The target is an SH3b domain-containing protein from Alphaproteobacteria, and the binder is an antibody Fv. Every structure and binding effect described here is computed, not measured in a laboratory. Binder residues carry the prefix H: (heavy chain) or L: (light chain), target residues carry none, and numbering is sequential along each chain.

Target sequence: MRRLFATLLAVITLAPQTGHATADGPDAWRVTGVASDDVLNVRVGPGTAYFVIDALPHDARGVQMDICVPTVTRDQYFALGPADQAALNAYTPWCLVEWQGVQRGWVNRRFLTEDMD
Starting design: VH: EVQLQESGPSLVKPSQTLSLTCSVTGDSIENARQSWIRKFPGNKLEYMGYIFDAEDIYYHPSLKSRISITRDTSKNQYYLQLNSVTTEDTATYYCARGILSYWGQGTSVTVSS VL: DIVLTQSPATLSVTPGDSVSLSCRASQSVSSKLHWYQQKSHESPRLLIKYASDRVSGIPSRFSGSGSGTDFTLSINSVETEDFGMYFCQQNIRLPYTFGGGTKLEIK

In silico complex, binder last:
Amino acid sequence: MRRLFATLLAVITLAPQTGHATADGPDAWRVTGVASDDVLNVRVGPGTAYFVIDALPHDARGVQMDICVPTVTRDQYFALGPADQAALNAYTPWCLVEWQGVQRGWVNRRFLTEDMD
Amino acid sequence: EVQLQESGPSLVKPSQTLSLTCSVTGDSIENARQSWIRKFPGNKLEYMGYIFDAEDIYYHPSLKSRISITRDTSKNQYYLQLNSVTTEDTATYYCARGILSYWGQGTSVTVSS
Amino acid sequence: DIVLTQSPATLSVTPGDSVSLSCRASQSVSSKLHWYQQKSHESPRLLIKYASDRVSGIPSRFSGSGSGTDFTLSINSVETEDFGMYFCQQNIRLPYTFGGGTKLEIK
């Protein structure tokens, strides 16, 4: 009799996070919101104060999202007062990504959408 | 097809502010980096900076103290302001977009008394 | 800043000749190197993106090669409309920089 595998729901994020793998297999992401004549800048850190080190094509698919910041645990989030929860939710998320099997760096989360089919 | 067009004065006096407009048609300026580049006499090209949105603006370090790049998305226009100009700012100014695949026709600006 | 050095400064050729233009970067730009043509009184025209990717509408006589620090633009059988200035440009690091240009002129 096999023990129930605990779902690894240890990651509690500030925002709803769907970038983690599901039972249907690893979620993949694609670049969105970038015109075909531009690229998505990849930076050495989470924000535009960090210099650009790489770029993804405007139509890149199969992007893997490792971690987004800022992040807090569920317990930390619910311990905050409403003003601090609002301030935390107002930060622009930045995510560390991999593409074509290589860690690339940090991108603004708004340029990533779920890569369906 | 995306098109860009510069407009503004062709003559500016030293110590004044150079103000240029880039009008974009064919796509929203929100969808790609919108850049300013200038070409000096002698064919030297200088990348001046870009705007993508309010949180993603870049200025060349040598210009950072006197350059401003802003936009008006409702007009699909973006703007260059270069303060305290000298004769060394005499150049042809281009707006460009994306990986610099689309360029305006350029506007010649002379800084002279 | 990444310095791009183009050579030669001037190429004087007869239509029908084949030529190669060089661009050397002061540090690796990977394949983030692009080639432009600028004719008199015109804006720059993107020819080759990412070292070797010819832009749609650019004649097949133009080709690009190289990676890292050494890049070449080749023009097979130069035509009269090809005379003008050629610039390389890198976009791996800000500020983006341009080479000093190669003037292609009629001999």

In the starting model, the heavy chain does most of the work. H:R33 forms a salt bridge with the target's D38 and H:R97 one with D37. Acids face the target's arginines: H:D53 pairs with R110 and H:D56 with R43, which also takes a hydrogen bond from H:Y50. H:F52 rests against F111. The backbones of H:N31 and H:I99 hydrogen-bond with those of A35 and D37. H:D27 sits near D37, acid beside acid. The light chain makes only marginal contact, around V39 and V52.

Q: Two heavy-chain loop residues change: H: D to N at position 53 (CDR2) and H: S to H at position 101 (CDR3). How does this design compare with the start?

A: It is inferior by the score, so the start remains the working design. H:D53 had a salt bridge with R110, while H:S101 only grazed D37. The new model has no trustworthy placement, so replacement contacts can't be read. A likely factor is that asparagine has no charge to offer R110, though the two edits aren't separated.

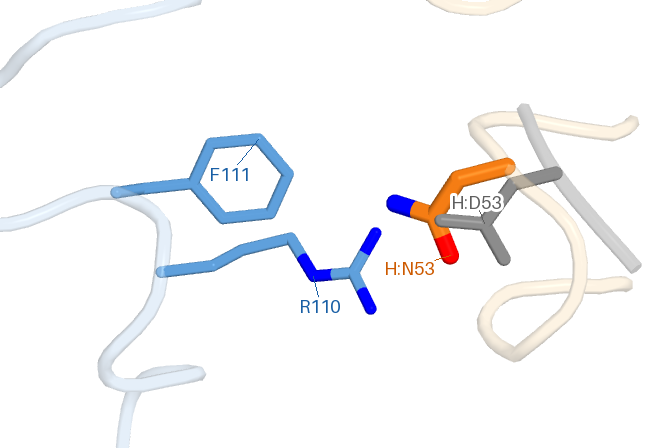
H: D to N at position 53, with the old side chain in gray, the new one in orange, and the target's R110 and F111 in blue. Only one of the repeated predictions is pictured each time, with dashes for its possible hydrogen bonds; only those that persist from model to model count as bonds in the text.

Q: What if the edits are H: N to S at position 31 (CDR1), H: Y to F at position 50 (CDR2), H: S to R at position 101 (CDR3) and L: Y to H at position 50 (CDR2)?

A: This design scores below the start, which stays in place. Before the edits, H:N31 bonded to A35 through its backbone and H:Y50 hydrogen-bonded to R43; H:S101 and L:Y50 made slight contact with D37 and V39. Afterwards the binder's position is too uncertain to interpret. Phenylalanine lacks tyrosine's hydroxyl, so losing the bond to R43 may contribute, but four edits share the result.

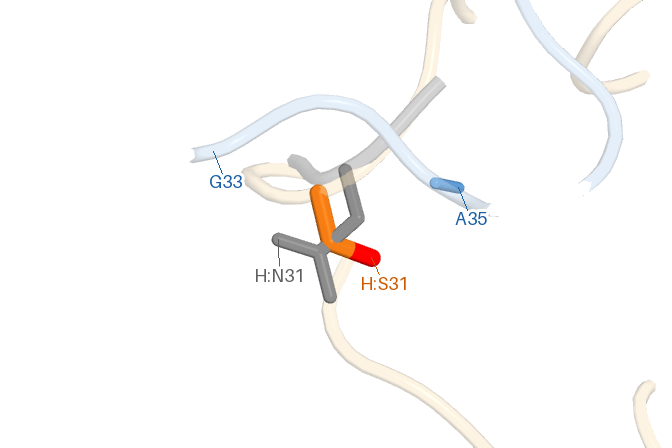
H: N to S at position 31, near the target's G33 and A35.

Q: Next come H: D to Y at position 53 (CDR2), L: S to Y at position 30 (CDR1), L: V to H at position 55 (CDR2) and L: I to S at position 92 (CDR3). Does this group help?

A: The predicted effect is negative, and the start is kept. H:D53 again gives up its salt bridge with R110. On the light chain, positions 30 and 55 had no lasting contact and L:I92 only brushed V52. The model can't place the new side chains reliably. Tyrosine, like asparagine, can't replace the acid's charge, which may be part of the problem.

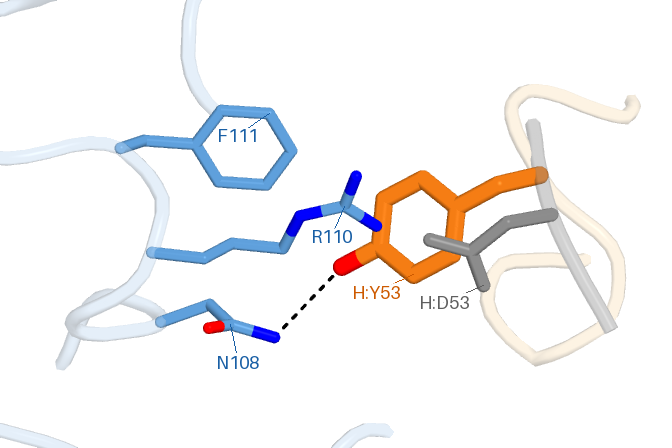
H: D to Y at position 53, with the target's N108, R110 and F111.

Q: How does the start respond to H: N to S at position 31 (CDR1), H: I to L at position 99 (CDR3), L: Y to I at position 50 (CDR2) and L: R to K at position 93 (CDR3)?

A: This design is more likely to bind, by the model, and becomes the working design with all four edits. H:S31 keeps the backbone bond to A35 and now rests against it too. H:L99 keeps its backbone bond to D37 and gains contact with V39. The light-chain edits trade faint touches on V39 and V52 for none. The added nonpolar contact of leucine with V39 may help, but no single edit can claim the gain.

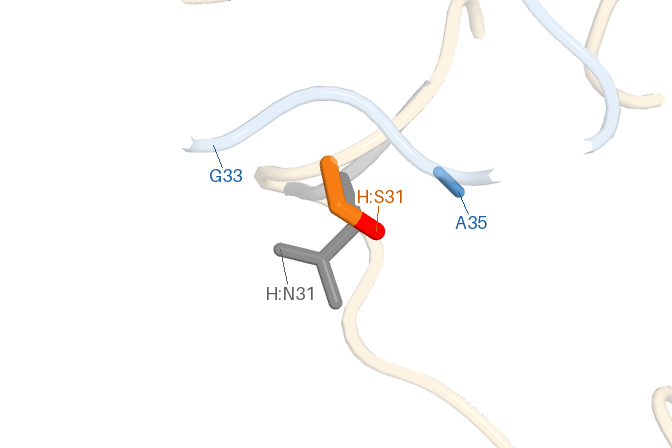
H: N to S at position 31, beside the target's G33 and A35.

Q: Two light-chain edits now go onto the working design: L: S to Y at position 30 (CDR1) and L: I to S at position 92 (CDR3). What happens?

A: The score is essentially level, so the working design is unchanged. Neither position had lasting target contact before, and neither gains any. Elsewhere, the unedited H:S101 picks up a hydrogen bond to D37. With both new side chains clear of the target, a near-neutral result is unsurprising.

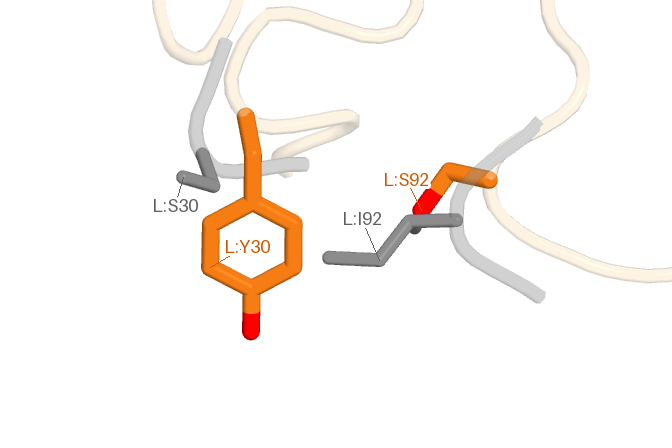
L: S to Y at position 30 and L: I to S at position 92, with no target residue close enough to be drawn.

Q: Consider H: S to N at position 31 (CDR1), restoring the starting residue, with L: I to Y at position 50 (CDR2), L: A to V at position 51 (CDR2) and L: I to T at position 92 (CDR3). Is this an advance?

A: No, it is inferior by the score and isn't carried forward. H:S31 had its backbone bond to A35 and packed there; the three light-chain positions had no steady contact. The new arrangement is unresolved. Asparagine made the same backbone bond in the start, so the contacts don't explain the drop.

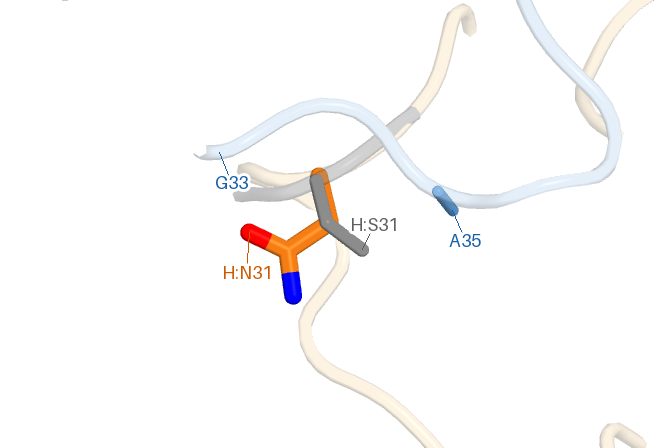
H: S to N at position 31, with the target's G33 and A35.

Q: What follows from H: R to H at position 97 (CDR3) and L: K to V at position 32 (CDR1)?

A: This pair scores far below the working design, which stays. H:R97 held a salt bridge with D37, whereas L:K32 had no steady partner. No dependable interface emerges after the edits. Histidine is a weaker base than arginine, so a poorer charge match with D37 is a reasonable suspicion, not a proven cause.

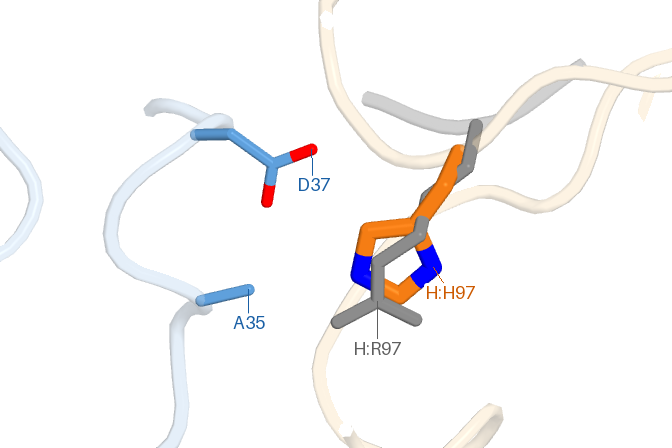
H: R to H at position 97, near the target's A35 and D37.

Q: Four heavy-chain edits come together: H: S to N at position 31 and H: A to V at position 32 (CDR1), H: D to N at position 53 (CDR2) and H: L to F at position 99 (CDR3). Where does this leave the design?

A: It is far less likely to bind, by the model, and is set aside. Contacts at stake were those of H:S31 with A35, H:A32 with D38, H:D53 with R110, and H:L99 with D37 and V39. None can be followed into the new model with confidence. Loss of the acid facing R110 is one plausible contributor among four.

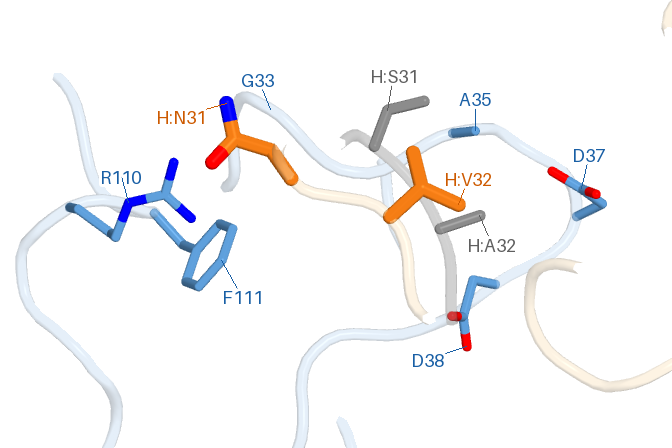
H: S to N at position 31 and H: A to V at position 32, laid onto the earlier design's pose, with the target's G33, A35, D37, D38, R110 and F111.

Q: Another heavy-chain set is H: S to N at position 31 (CDR1), H: D to P at position 56 (CDR2), H: R to Y at position 97 and H: L to S at position 99 (both CDR3). How does it fare?

A: The predicted effect is strongly negative, and the working design holds. Beforehand, H:D56 paired with R43 and packed on T48, H:R97 paired with D37, H:S31 met A35, and H:L99 met D37 and V39. The model offers no firm replacement for these. Proline and tyrosine carry no charge, so two salt bridges probably go unfilled, though the shares can't be divided.

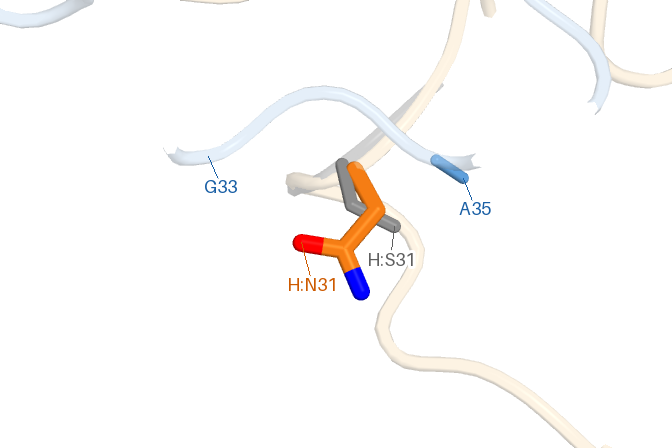
H: S to N at position 31, laid onto the earlier design's pose, with the target's G33 and A35.

Q: Now H: R to H at position 97 (CDR3) and L: K to V at position 32 (CDR1) join L: S to Y at position 30 (CDR1) and L: I to S at position 92 (CDR3). Does the combination behave like its two halves?

A: It doesn't: this design is far superior by the score and becomes the working design with all four edits. H:H97 replaces the salt bridge to D37 with a hydrogen bond. L:Y30 now packs on F51 and I53, L:V32 on V52, I53 and D54, and L:S92 hydrogen-bonds to V52's backbone through both its backbone and side chain. L:I50 also reaches A55. In exchange, H:E55 loses its bonds to T48 and T92. Since one pair alone did badly and the other changed little, the benefit seems to belong to the combination, perhaps through the light chain's new nonpolar contacts.

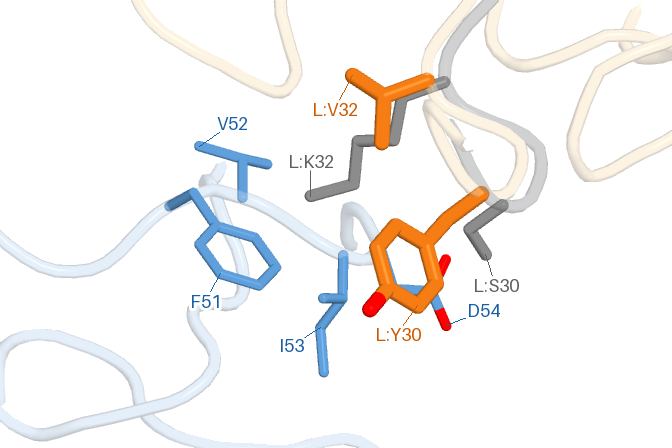
L: K to V at position 32 and L: S to Y at position 30, with the old binder laid onto the new pose and the target's F51, V52, I53 and D54.

Q: From here, what do H: R to Q at position 33 (CDR1), H: S to R at position 101 (CDR3), L: Y to F at position 30 (CDR1) and L: K to V at position 93 (CDR3) do?

A: They put the design far below the working one, which is retained. H:R33 had a salt bridge and a backbone hydrogen bond with D38, H:S101 bonded to D37's backbone, and L:Y30 and L:K93 both packed on F51. The new contacts can't be assigned. Glutamine is neutral, so a lost charge pair with D38 is a likely part of the story.

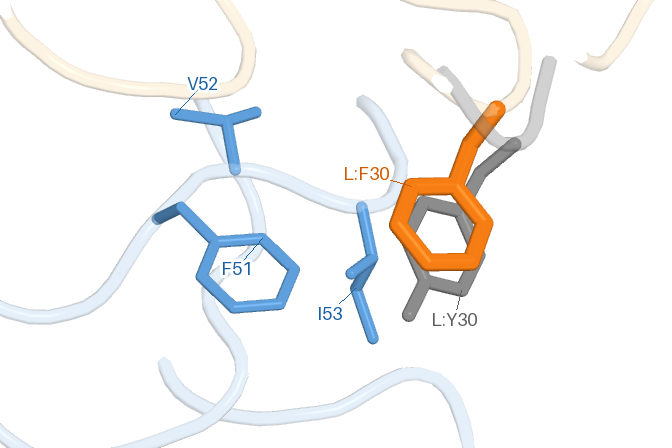
L: Y to F at position 30, with the target's F51, V52 and I53.

Q: Two neighbors in light-chain CDR3 change: L: S to V at position 92 and L: K to L at position 93. What is the result?

A: The design is far less likely to bind, by the model, so the working design stands. L:S92 was bonded to V52's backbone, and L:K93 lay against F51. Neither contact can be confirmed afterwards. Valine's side chain can't hydrogen-bond, which may explain some of the loss; the leucine's share is unknown.

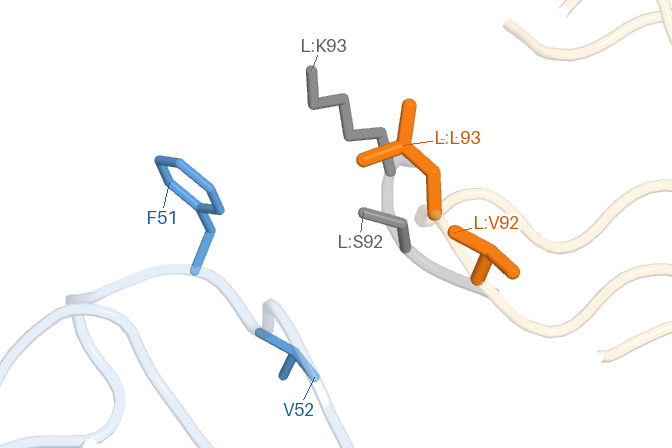
L: S to V at position 92 and L: K to L at position 93, with the target's F51 and V52.

Q: What about H: R to K at position 33 (CDR1), H: F to L at position 52 (CDR2), H: H to Y at position 97 (CDR3) and L: N to W at position 91 (CDR3)?

A: This design falls far below the working one and isn't kept. Here the new contacts can be read. H:K33 makes only slight contact with D38 and N41 in place of arginine's salt bridge, and H:Y97 swaps its hydrogen bond to D37 for a graze of A35. H:L52 still packs on F111, and L:W91 touches V52 as lightly as asparagine did. The weakened hold on the two aspartates probably matters most.

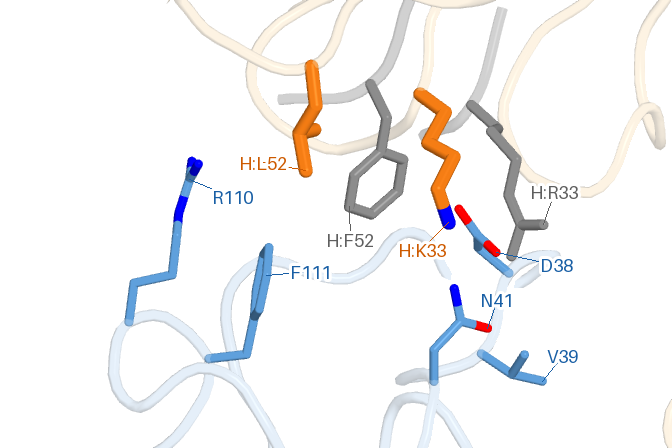
H: R to K at position 33 and H: F to L at position 52, with the target's D38, V39, N41, R110 and F111.

Q: And H: R to E at position 33 (CDR1), H: G to L at position 98 (CDR3), L: K to S at position 49 (framework) and L: K to T at position 93 (CDR3)?

A: The predicted effect is heavily negative, and the working design remains. H:R33 was paired with D38, L:K93 packed on F51, and H:G98 and L:K49 made only light contact. No reliable pose replaces them. Glutamate would set a negative charge against D38, a probable source of repulsion, though three other edits came with it.

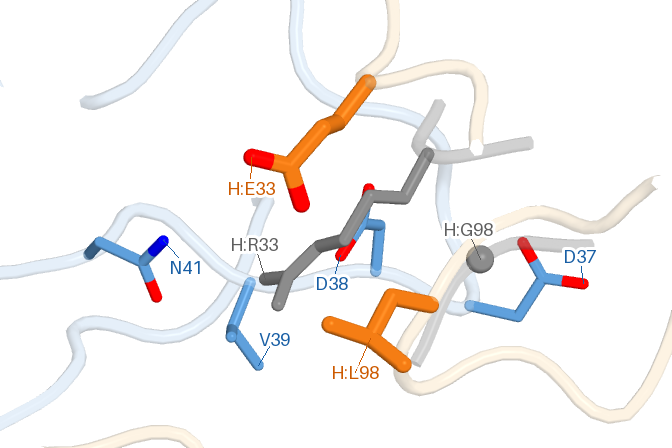
H: R to E at position 33 and H: G to L at position 98, with the target's D37, D38, V39 and N41.

Q: Two edits fall at positions without steady target contact: H: Q to W at position 34 (CDR1) and L: L to S at position 94 (CDR3). Do they matter?

A: They do: the design is superior by the score and becomes the working design. Neither new residue touches the target steadily. Elsewhere, H:D56 has its salt bridge with R43, L:K49 packs on V39, and H:D27 no longer crowds D37. The benefit may be indirect, but the contacts don't show how the edits produce it.

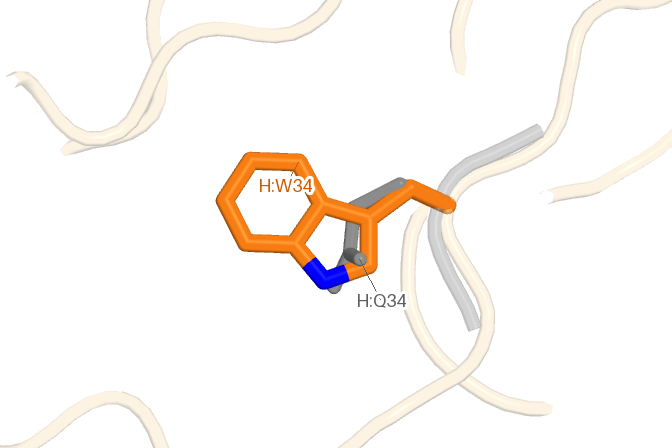
H: Q to W at position 34, with no target residue close enough to be drawn.

That last design is the overall best, predicted to be far better than the start.

Final design: VH: EVQLQESGPSLVKPSQTLSLTCSVTGDSIESARWSWIRKFPGNKLEYMGYIFDAEDIYYHPSLKSRISITRDTSKNQYYLQLNSVTTEDTATYYCAHGLLSYWGQGTSVTVSS VL: DIVLTQSPATLSVTPGDSVSLSCRASQSVYSVLHWYQQKSHESPRLLIKIASDRVSGIPSRFSGSGSGTDFTLSINSVETEDFGMYFCQQNSKSPYTFGGGTKLEIK

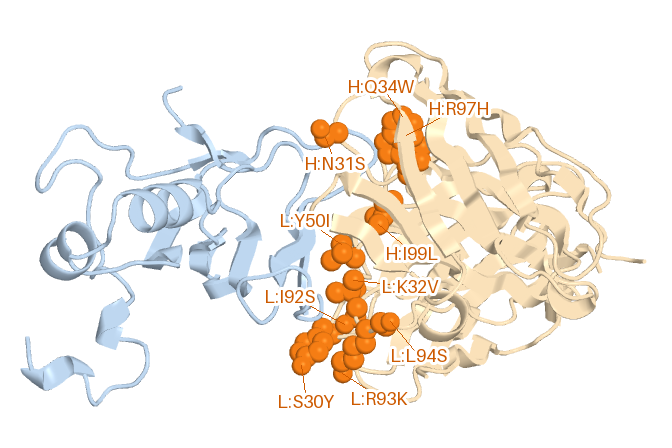
The whole final complex, with the target in pale blue, the binder in pale orange, and the side chains that differ from the start as orange spheres.

Q: What does this target want from a binder?

A: The predictions favor matching its charges first. D38 favors arginine at H:33; glutamine, lysine and glutamate there all appeared in far weaker groups. R110 and R43 favor acids at H:53 and H:56, and every group that neutralized either one scored lower. D37 favors a hydrogen-bonding partner: histidine at H:97 serves in the final design, but only alongside the light-chain changes, and tyrosine there came with large losses. Small serine at H:101 is also favored over histidine or arginine.

The stretch from F51 to A55 favors a light chain that truly engages it: tyrosine at L:30, valine at L:32, isoleucine at L:50, serine at L:92 and lysine at L:93. Leucine at H:99 suits V39, while phenylalanine and serine there sat in losing groups. Serine at H:31 is a tentative choice, since it appeared in both weaker and stronger designs.

What to avoid, on this evidence, is an acid facing D37 or D38, or a neutral residue facing R43 or R110. Most edits came in groups, so these are leanings rather than isolated effects.